The target is a DinB-like domain-containing protein from the Terrabacteria group, and the binder is a 77-residue minibinder.

Target sequence: MTQRPSRDEYFDYYEQYIGLVGEGSVTEWLTKQLASTTELLSDIPEEQANYRYAEGKWTLKEVIGHISDNERVMSYRLLRIARGDKTPLAGYDQDEFMNGATFQEWSLSQIIEDYISVRRATLALLRGLSDEAWLRIGVANGGNISARALAYIIAGHEIHHLNIVQDKYLGK

Starting binder sequence: MTEAERQKAYQYFMSEKLFMLDEIDEGREGLTEEQYKAKKQEAKEFMAEKMKRFFSGEETMESIKAELEAFKKKLFA

Predicted structure:
Amino acid sequence: MTQRPSRDEYFDYYEQYIGLVGEGSVTEWLTKQLASTTELLSDIPEEQANYRYAEGKWTLKEVIGHISDNERVMSYRLLRIARGDKTPLAGYDQDEFMNGATFQEWSLSQIIEDYISVRRATLALLRGLSDEAWLRIGVANGGNISARALAYIIAGHEIHHLNIVQDKYLGK
Amino acid sequence: MTEAERQKAYQYFMSEKLFMLDEIDEGREGLTEEQYKAKKQEAKEFMAEKMKRFFSGEETMESIKAELEAFKKKLFA
Repeated sequence: MTQRPSRDEYFDYYEQYIGLVGEGSVTEWLTKQLASTTELLSDIPEEQANYRYAEGKWTLKEVIGHISDNERVMSYRLLRIARGDKTPLAGYDQDEFMNGATFQEWSLSQIIEDYISVRRATLALLRGLSDEAWLRIGVANGGNISARALAYIIAGHEIHHLNIVQDKYLGK
Repeated sequence: MTEAERQKAYQYFMSEKLFMLDEIDEGREGLTEEQYKAKKQEAKEFMAEKMKRFFSGEETMESIKAELEAFKKKLFA
């Protein structure tokens, strides 16, 4: 099972996400998150899912949609890098993605279904990786990044945003 | 410059850019849409220029770090 990436496998910026992931296998973390996140969201009324805690901030549905969009981008990078593709990969702008998205037109149930589908695709990809593939280094957004760093970013980025959801959206 | 040094420099520039963009997002409530977009664009342009000057040898990392601190002070004033 994959060990935590060393600091030279990712931008310092990503430490804020990777550092949130506790001990144990990252694939076990991603699996546990699928269950716990789905449970957390299952009882939220639609009105609360449309809540913005301040002007200009995303709704709860948009935050969850962003988690799924980020996972798609990071798992795409992970796929290419794990396959040995050395092509430099673009960054993305989360505001541009949100402007192009329609998450406000979705029900919370549809947002959750999207999240589940994306996480299951990620887990299926990760199940097939050799130990060597996990360690491969590619280039994304101008810097070196390993396949395993990307998996940790997916897990930690979700932890980061769900901490905000619980604090700012759910009052916990 | 070694490859390790080059990679460390890229890491620094991209990280600082992303941190500034996050800080602009944290202050979103007090900005119009136009002000928000302008601040993000200004931060991106500043970092792109400094990265270019560093890798071309026109400016040292020490000088850039000092300029970045001054720029952030003005941007978030």

Every structure and every verdict below comes from a computer model, and none of it has been tested at the bench.

The first mutant carries K40R, on the binder's helix 2, and the substitution is predicted to be beneficial. Lys40 forms a salt bridge with the target's Asp95. Arg40 instead bridges to the target's Asp93 while still lying against Asp95. A likely reason is that arginine's broader charged group can serve two neighboring acids at once. K40R is kept, and this mutant becomes the parent.

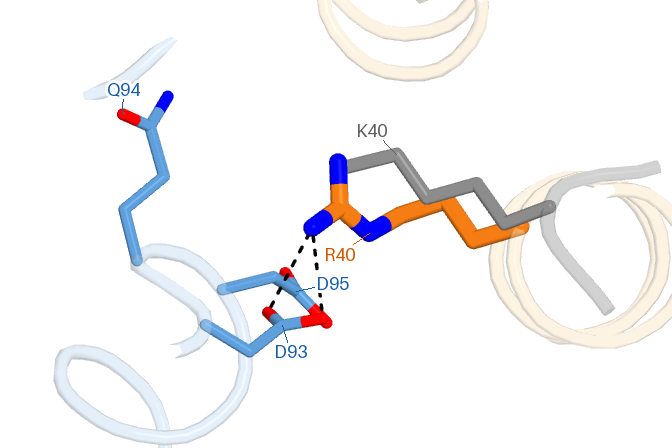
Close-up of K40R with target residues Asp93, Gln94 and Asp95; the old side chain is gray, the new one orange and the target's residues blue. Dashes in these pictures mark polar contacts in a single prediction; the text goes by what most predictions agree on, which may be fewer bonds.

Next comes Q11E, on the binder's helix 1, and it is computed to be strongly unfavorable. In the parent, Gln11 rests against the target's Phe11. With Glu11 the model no longer places the binder reliably, so there are no new contacts to read. The added negative charge may be poorly tolerated here, but that is only a guess. The parent stays as it was.

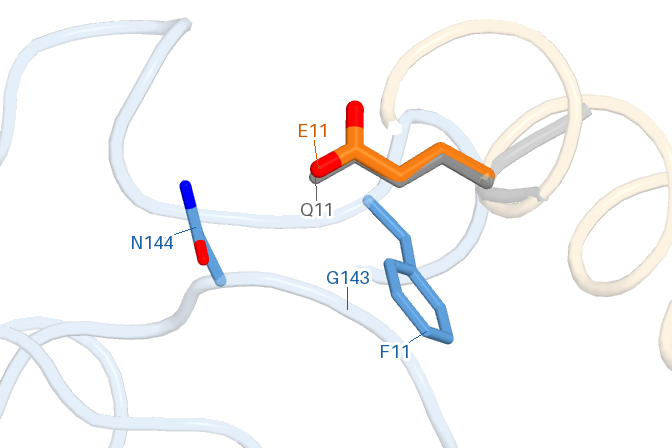
Close-up of Q11E, laid onto the parent's pose, with target residues Phe11, Gly143 and Asn144.

R40D returns to helix 2 and reverses the charge at position 40. The mutant ranks far lower than the parent. Arg40 had bridged to the target's Asp93 and touched Asp95; Asp40 leaves the model without a dependable complex. The inference is simple: an acid facing two acids should repel them. The substitution is dropped.

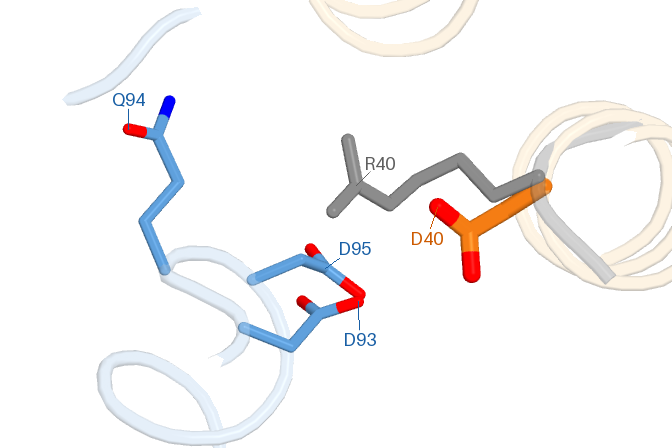
Close-up of R40D, laid onto the parent's pose, with target residues Asp93, Gln94 and Asp95.

The triple mutant R28W + Y36F + R40Y changes the loop between the helices and two helix 2 positions, and the modelled interaction gets much weaker. In the parent, Arg28 lies against the target's Gly56 and Lys57, Tyr36 hydrogen-bonds to Asp95, and Arg40 bridges to Asp93. None of the replacements has a trustworthy position. Y36F removes a hydroxyl and R40Y a positive charge, both of which served the target's acids, so a loss is plausible, though the three effects can't be separated. The parent is unchanged.

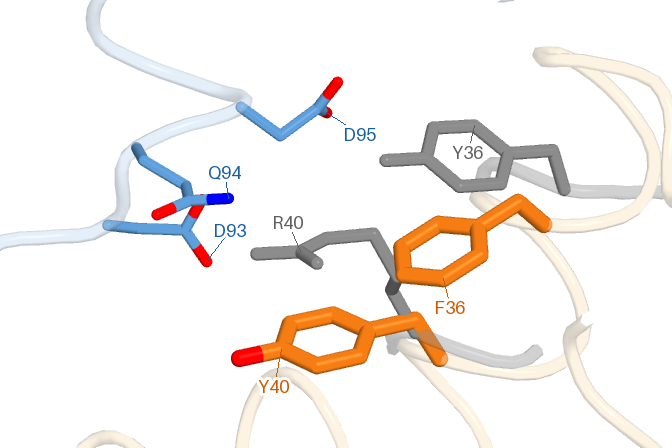
Close-up of Y36F and R40Y, laid onto the parent's pose, with target residues Asp93, Gln94 and Asp95.

F19Y + R28E + R40F touches helix 1, the loop and helix 2 together, and it is predicted to be deleterious, though less drastically than the previous mutant. Tyr19 stays against the target's Tyr13, as Phe19 did, and its side chain adds a hydrogen bond to the backbone of Asp12. Glu28 makes a backbone hydrogen bond to the target's Lys57 in place of Arg28's side-chain contacts. Phe40 still touches Asp95 but has no charge to bridge to Asp93. Elsewhere, the binder's Tyr36 gives up its hydrogen bond to Asp95 and moves against Gly56. The lost charge pairing probably outweighs the gain at position 19, but the combination hides each share. The parent carries on.

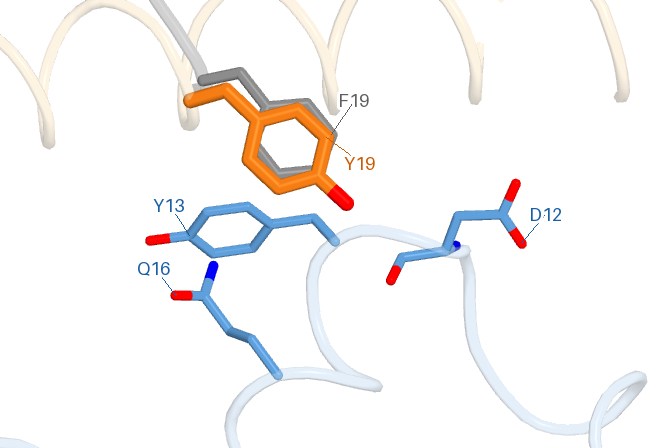
Close-up of F19Y with target residues Asp12, Tyr13 and Gln16.

G27S sits near the end of the binder's helix 1, and it is predicted to be neutral. Neither Gly27 nor Ser27 holds a steady contact with the target, which fits the flat result. The only recorded shift is that the binder's Leu18 now meets the target's Phe11. With no gain to bank, the parent keeps its glycine.

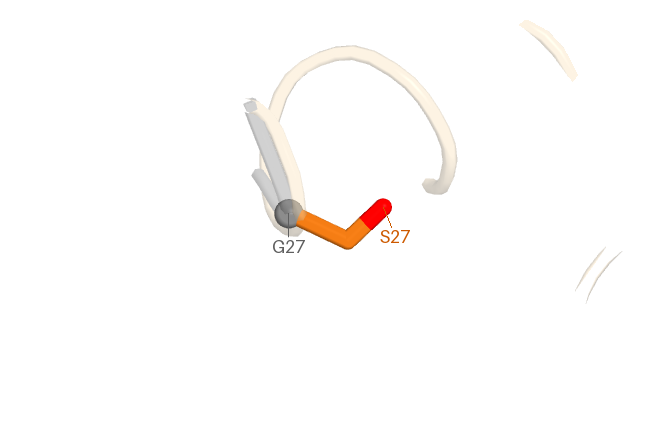
Close-up of G27S, where no target residue is close enough to be drawn.

R28F tests the loop position on its own, and the mutant ranks lower than the parent. Arg28's contacts with the target's Gly56 and Lys57 give way to a single backbone hydrogen bond from Phe28 to Lys57. The neighborhood shifts too: the binder's Tyr36 loses its hydrogen bond to Asp95, and its Asp25 ends up near that same acid, where like charges should repel. This rearrangement may explain the predicted loss better than the phenylalanine itself. R28F is not carried forward.

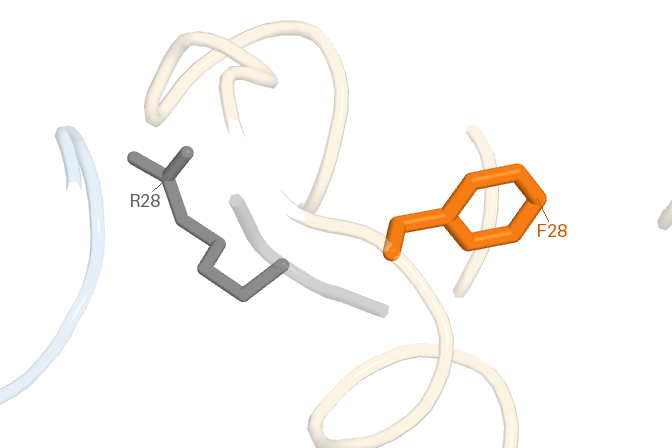
Close-up of R28F, with the old binder laid onto the new pose and no target residue close enough to be drawn.

S15N + D25E + Y36S combines two helix 1 changes with one on helix 2, and it is computed to be strongly unfavorable. Asn15 keeps the side-chain hydrogen bond that Ser15 made to the backbone of the target's Tyr13, so that position looks intact. Glu25 keeps a backbone hydrogen bond to Lys57 but loses Asp25's bond to Gln94. Ser36 has no steady contact, whereas Tyr36 had both touched and hydrogen-bonded Asp95. Serine is probably too small to replace tyrosine here, though no single change can be blamed. The parent remains.

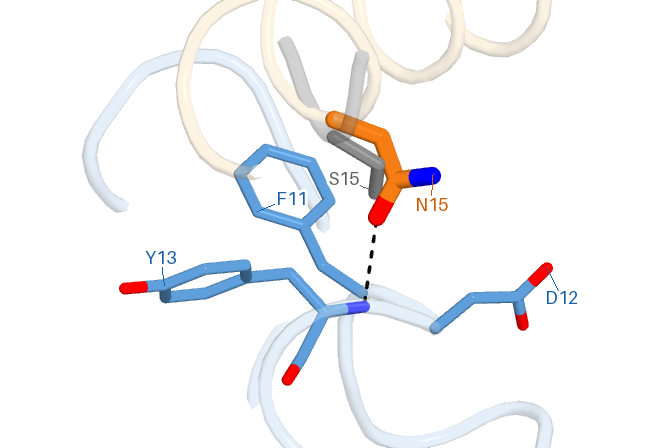
Close-up of S15N with target residues Phe11, Asp12 and Tyr13.

D22L + E26A + K37E alters two helix 1 residues and one on helix 2, and a large predicted loss follows. In the parent, Asp22 hydrogen-bonds to the target's Tyr13, Glu26 makes a backbone hydrogen bond to Lys57, and Lys37 forms a salt bridge with Asp95. The model finds no pose it can stand behind for the mutant. Leucine can't supply Asp22's hydrogen bond, and Glu37 would put a negative charge near Asp95; either could contribute. All three changes are set aside.

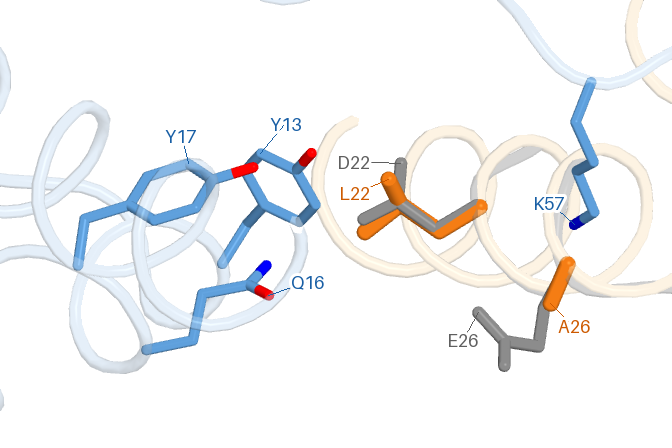
Close-up of D22L and E26A, laid onto the parent's pose, with target residues Tyr13, Gln16, Tyr17 and Lys57.

E26I + K44R pairs a change late in helix 1 with one on helix 2, and the mutant ranks far lower. Glu26's recorded contact is through its backbone, to the target's Lys57, while Lys44 bridges to the acids Asp93 and Glu96. Arginine keeps the positive charge at position 44, so charge alone doesn't account for the collapse, and the binding pose is too uncertain to show more. The parent holds.

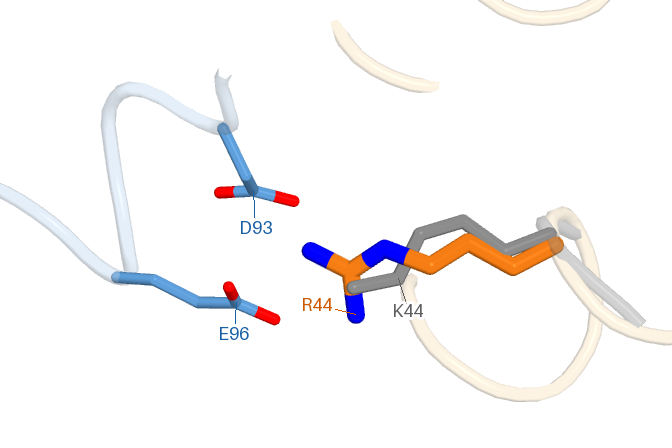
Close-up of K44R, laid onto the parent's pose, with target residues Asp93 and Glu96.

K37L, alone on helix 2, is predicted to be strongly deleterious. Lys37 forms a salt bridge with the target's Asp95 and a hydrogen bond to Asn99. Leucine can do neither, and the modelled complex loses its definition. An uncharged, greasy side chain appears to suit this polar spot badly. Lys37 stays in the parent.

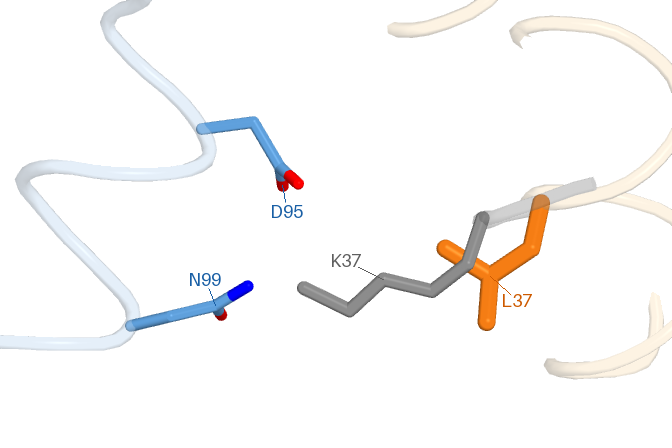
Close-up of K37L with target residues Asp95 and Asn99.

E29K reverses a charge in the binder's loop, and the modelled interaction gets much weaker. Glu29 rests against the target's Ala54, while Lys29 has only a faint contact with Glu55. The binder's Lys37 also loses its hydrogen bond to Asn99. The lost contacts point in the right direction, but they seem modest for so large a drop. The substitution is discarded.

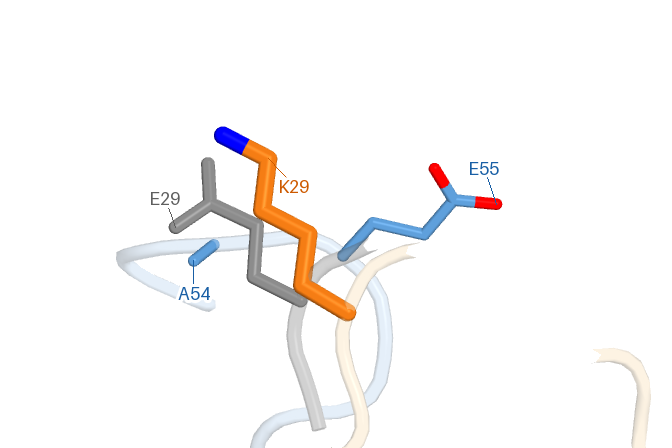
Close-up of E29K with target residues Ala54 and Glu55.

Y10H + D22M + R40Y spans both helices, and it is computed to be far worse than the parent. Tyr10 lies against the target's Gly142, Asp22 hydrogen-bonds to Tyr13, and Arg40 bridges to Asp93. The mutant's placement is too unsure to reveal what replaces them. Methionine and tyrosine both remove a charge that was in use, a reasonable but unproven cause. The parent is kept.

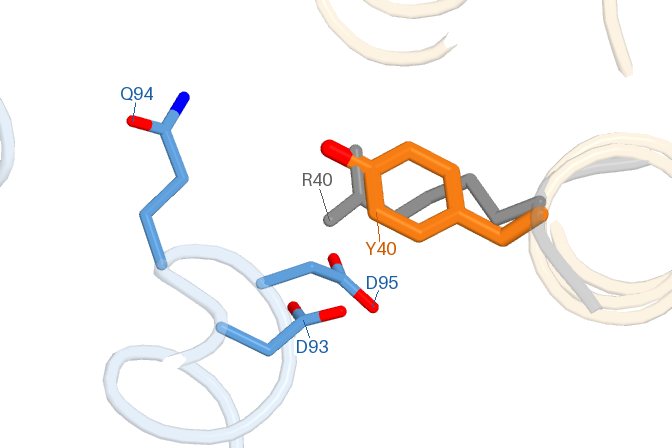
Close-up of R40Y, laid onto the parent's pose, with target residues Asp93, Gln94 and Asp95.

Q11E + D25R brings back the glutamate at position 11, now with a charge reversal further along helix 1, and this time the mutant ranks higher than the parent. Glu11 touches the target's Phe11 and Gly143, and its side chain hydrogen-bonds to the backbone of Asn144. Arg25 keeps the backbone hydrogen bond to Lys57 and gains a salt bridge with Asp95. The binder's Lys37 loses its contacts with Asp95 and Asn99, yet the balance is favorable. Since Q11E alone fared badly, D25R or the pairing probably matters, but D25R is not tested by itself. Both substitutions enter the new parent.

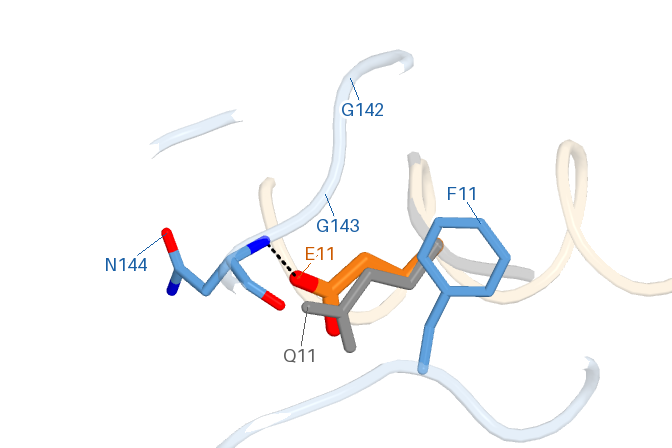
Close-up of Q11E with target residues Phe11, Gly142, Gly143 and Asn144.

D22N, a single change on helix 1, is predicted to be strongly deleterious. Asn22 still touches the target's Tyr13 and still hydrogen-bonds to it, just as Asp22 did. The contacts therefore don't explain the result; the lost negative charge is the obvious difference, but how it acts is unclear. Asp22 remains in the parent.

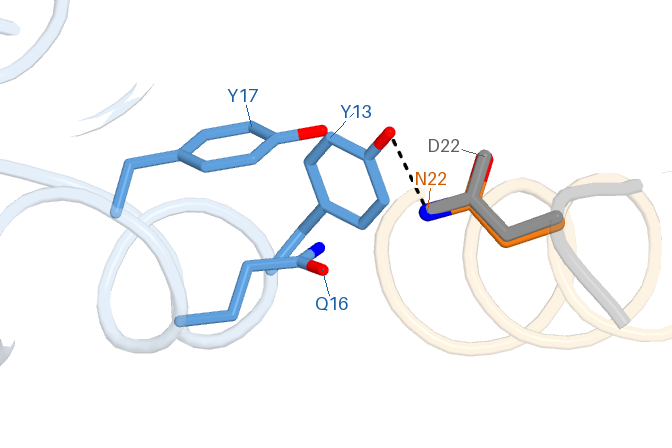
Close-up of D22N with target residues Tyr13, Gln16 and Tyr17.

A4E + R6K + M14Q changes three helix 1 positions, and the combination is predicted to be beneficial. Residues 4 and 6 have no steady target contact before or after. Met14 only grazes the target's Phe11 and Asn141, whereas Gln14 rests against Phe11 and its side chain hydrogen-bonds to the backbone of Asn141. A polar side chain can satisfy exposed backbone where methionine can't, so M14Q is the likeliest contributor, though not an isolated one. All three are carried into the parent.

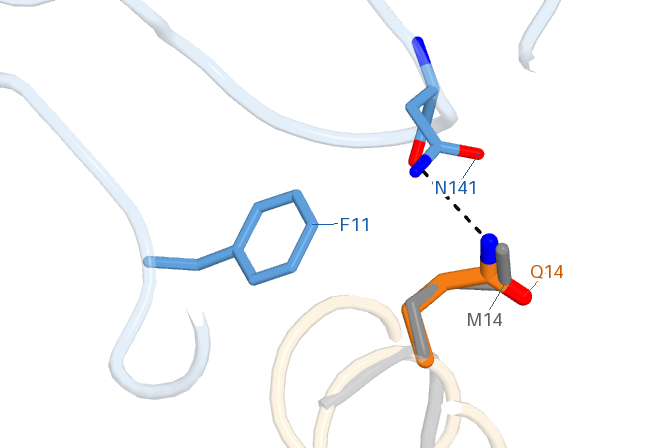
Close-up of M14Q with target residues Phe11 and Asn141.

F19R, also on helix 1, is computed to be unfavorable. Phe19 lies against the target's Tyr13. Arg19 keeps that contact and adds both a salt bridge with Asp12 and a side-chain hydrogen bond to its backbone, yet the mutant ranks lower. The contact list doesn't explain this; perhaps a flexible charged chain is a poorer partner for Tyr13 than an aromatic ring. The parent keeps Phe19.

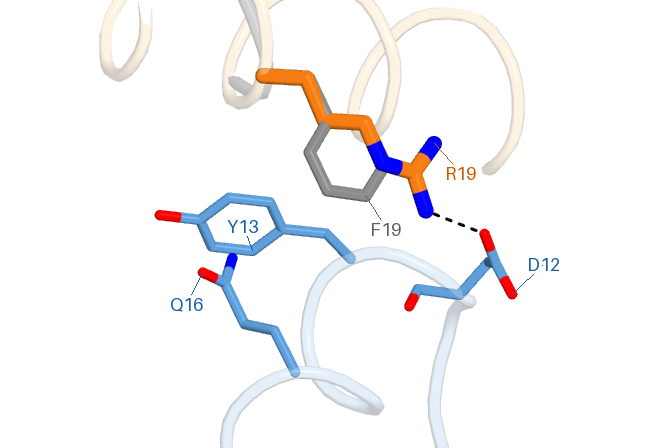
Close-up of F19R with target residues Asp12, Tyr13 and Gln16.

The overall best is therefore the parent carrying A4E, R6K, Q11E, M14Q, D25R and K40R, which is predicted to rank far above the starting design.

Final binder sequence: MTEEEKQKAYEYFQSEKLFMLDEIREGREGLTEEQYKAKRQEAKEFMAEKMKRFFSGEETMESIKAELEAFKKKLFA

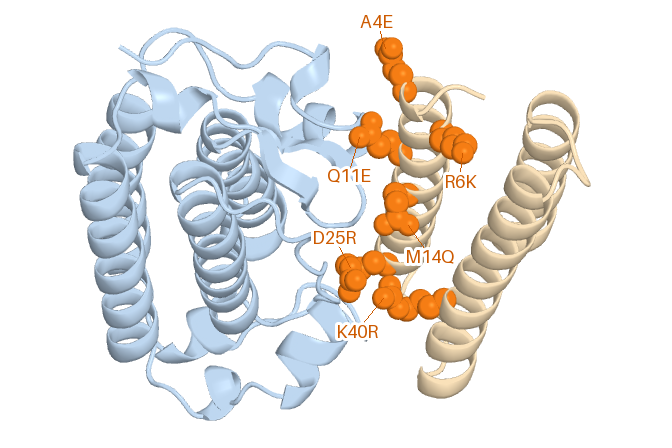
The whole final complex, with the target pale blue, the binder pale orange and the side chains that differ from the start shown as orange spheres.

What does this target want from a binder? The predictions favor positive charge opposite its acids Asp93 and Asp95. Arginine does best at position 40, where aspartate fails alone and tyrosine or phenylalanine appears only in losing combinations. Arg25 and Lys44 add to this patch in the final model, and Tyr36 supplies a hydrogen bond to Asp95. Lys37 is best left alone, although its contacts fade in the final design.

Around the target's Tyr13, the predictions favor an aromatic Phe19 beside an acidic Asp22. Even the mild D22N is costly, for reasons the contacts don't show. Near the target's Phe11 and the stretch from Asn141 to Asn144, polar side chains that reach the backbone look useful: Gln7, Gln14 and Glu11, the last only proven alongside D25R. At the loop, keeping Arg28 and Glu29 against the target's Gly56 and Ala54 is the safer choice. Above all, the predictions advise against placing acids or greasy side chains where the binder's positive charges meet the target's negative ones.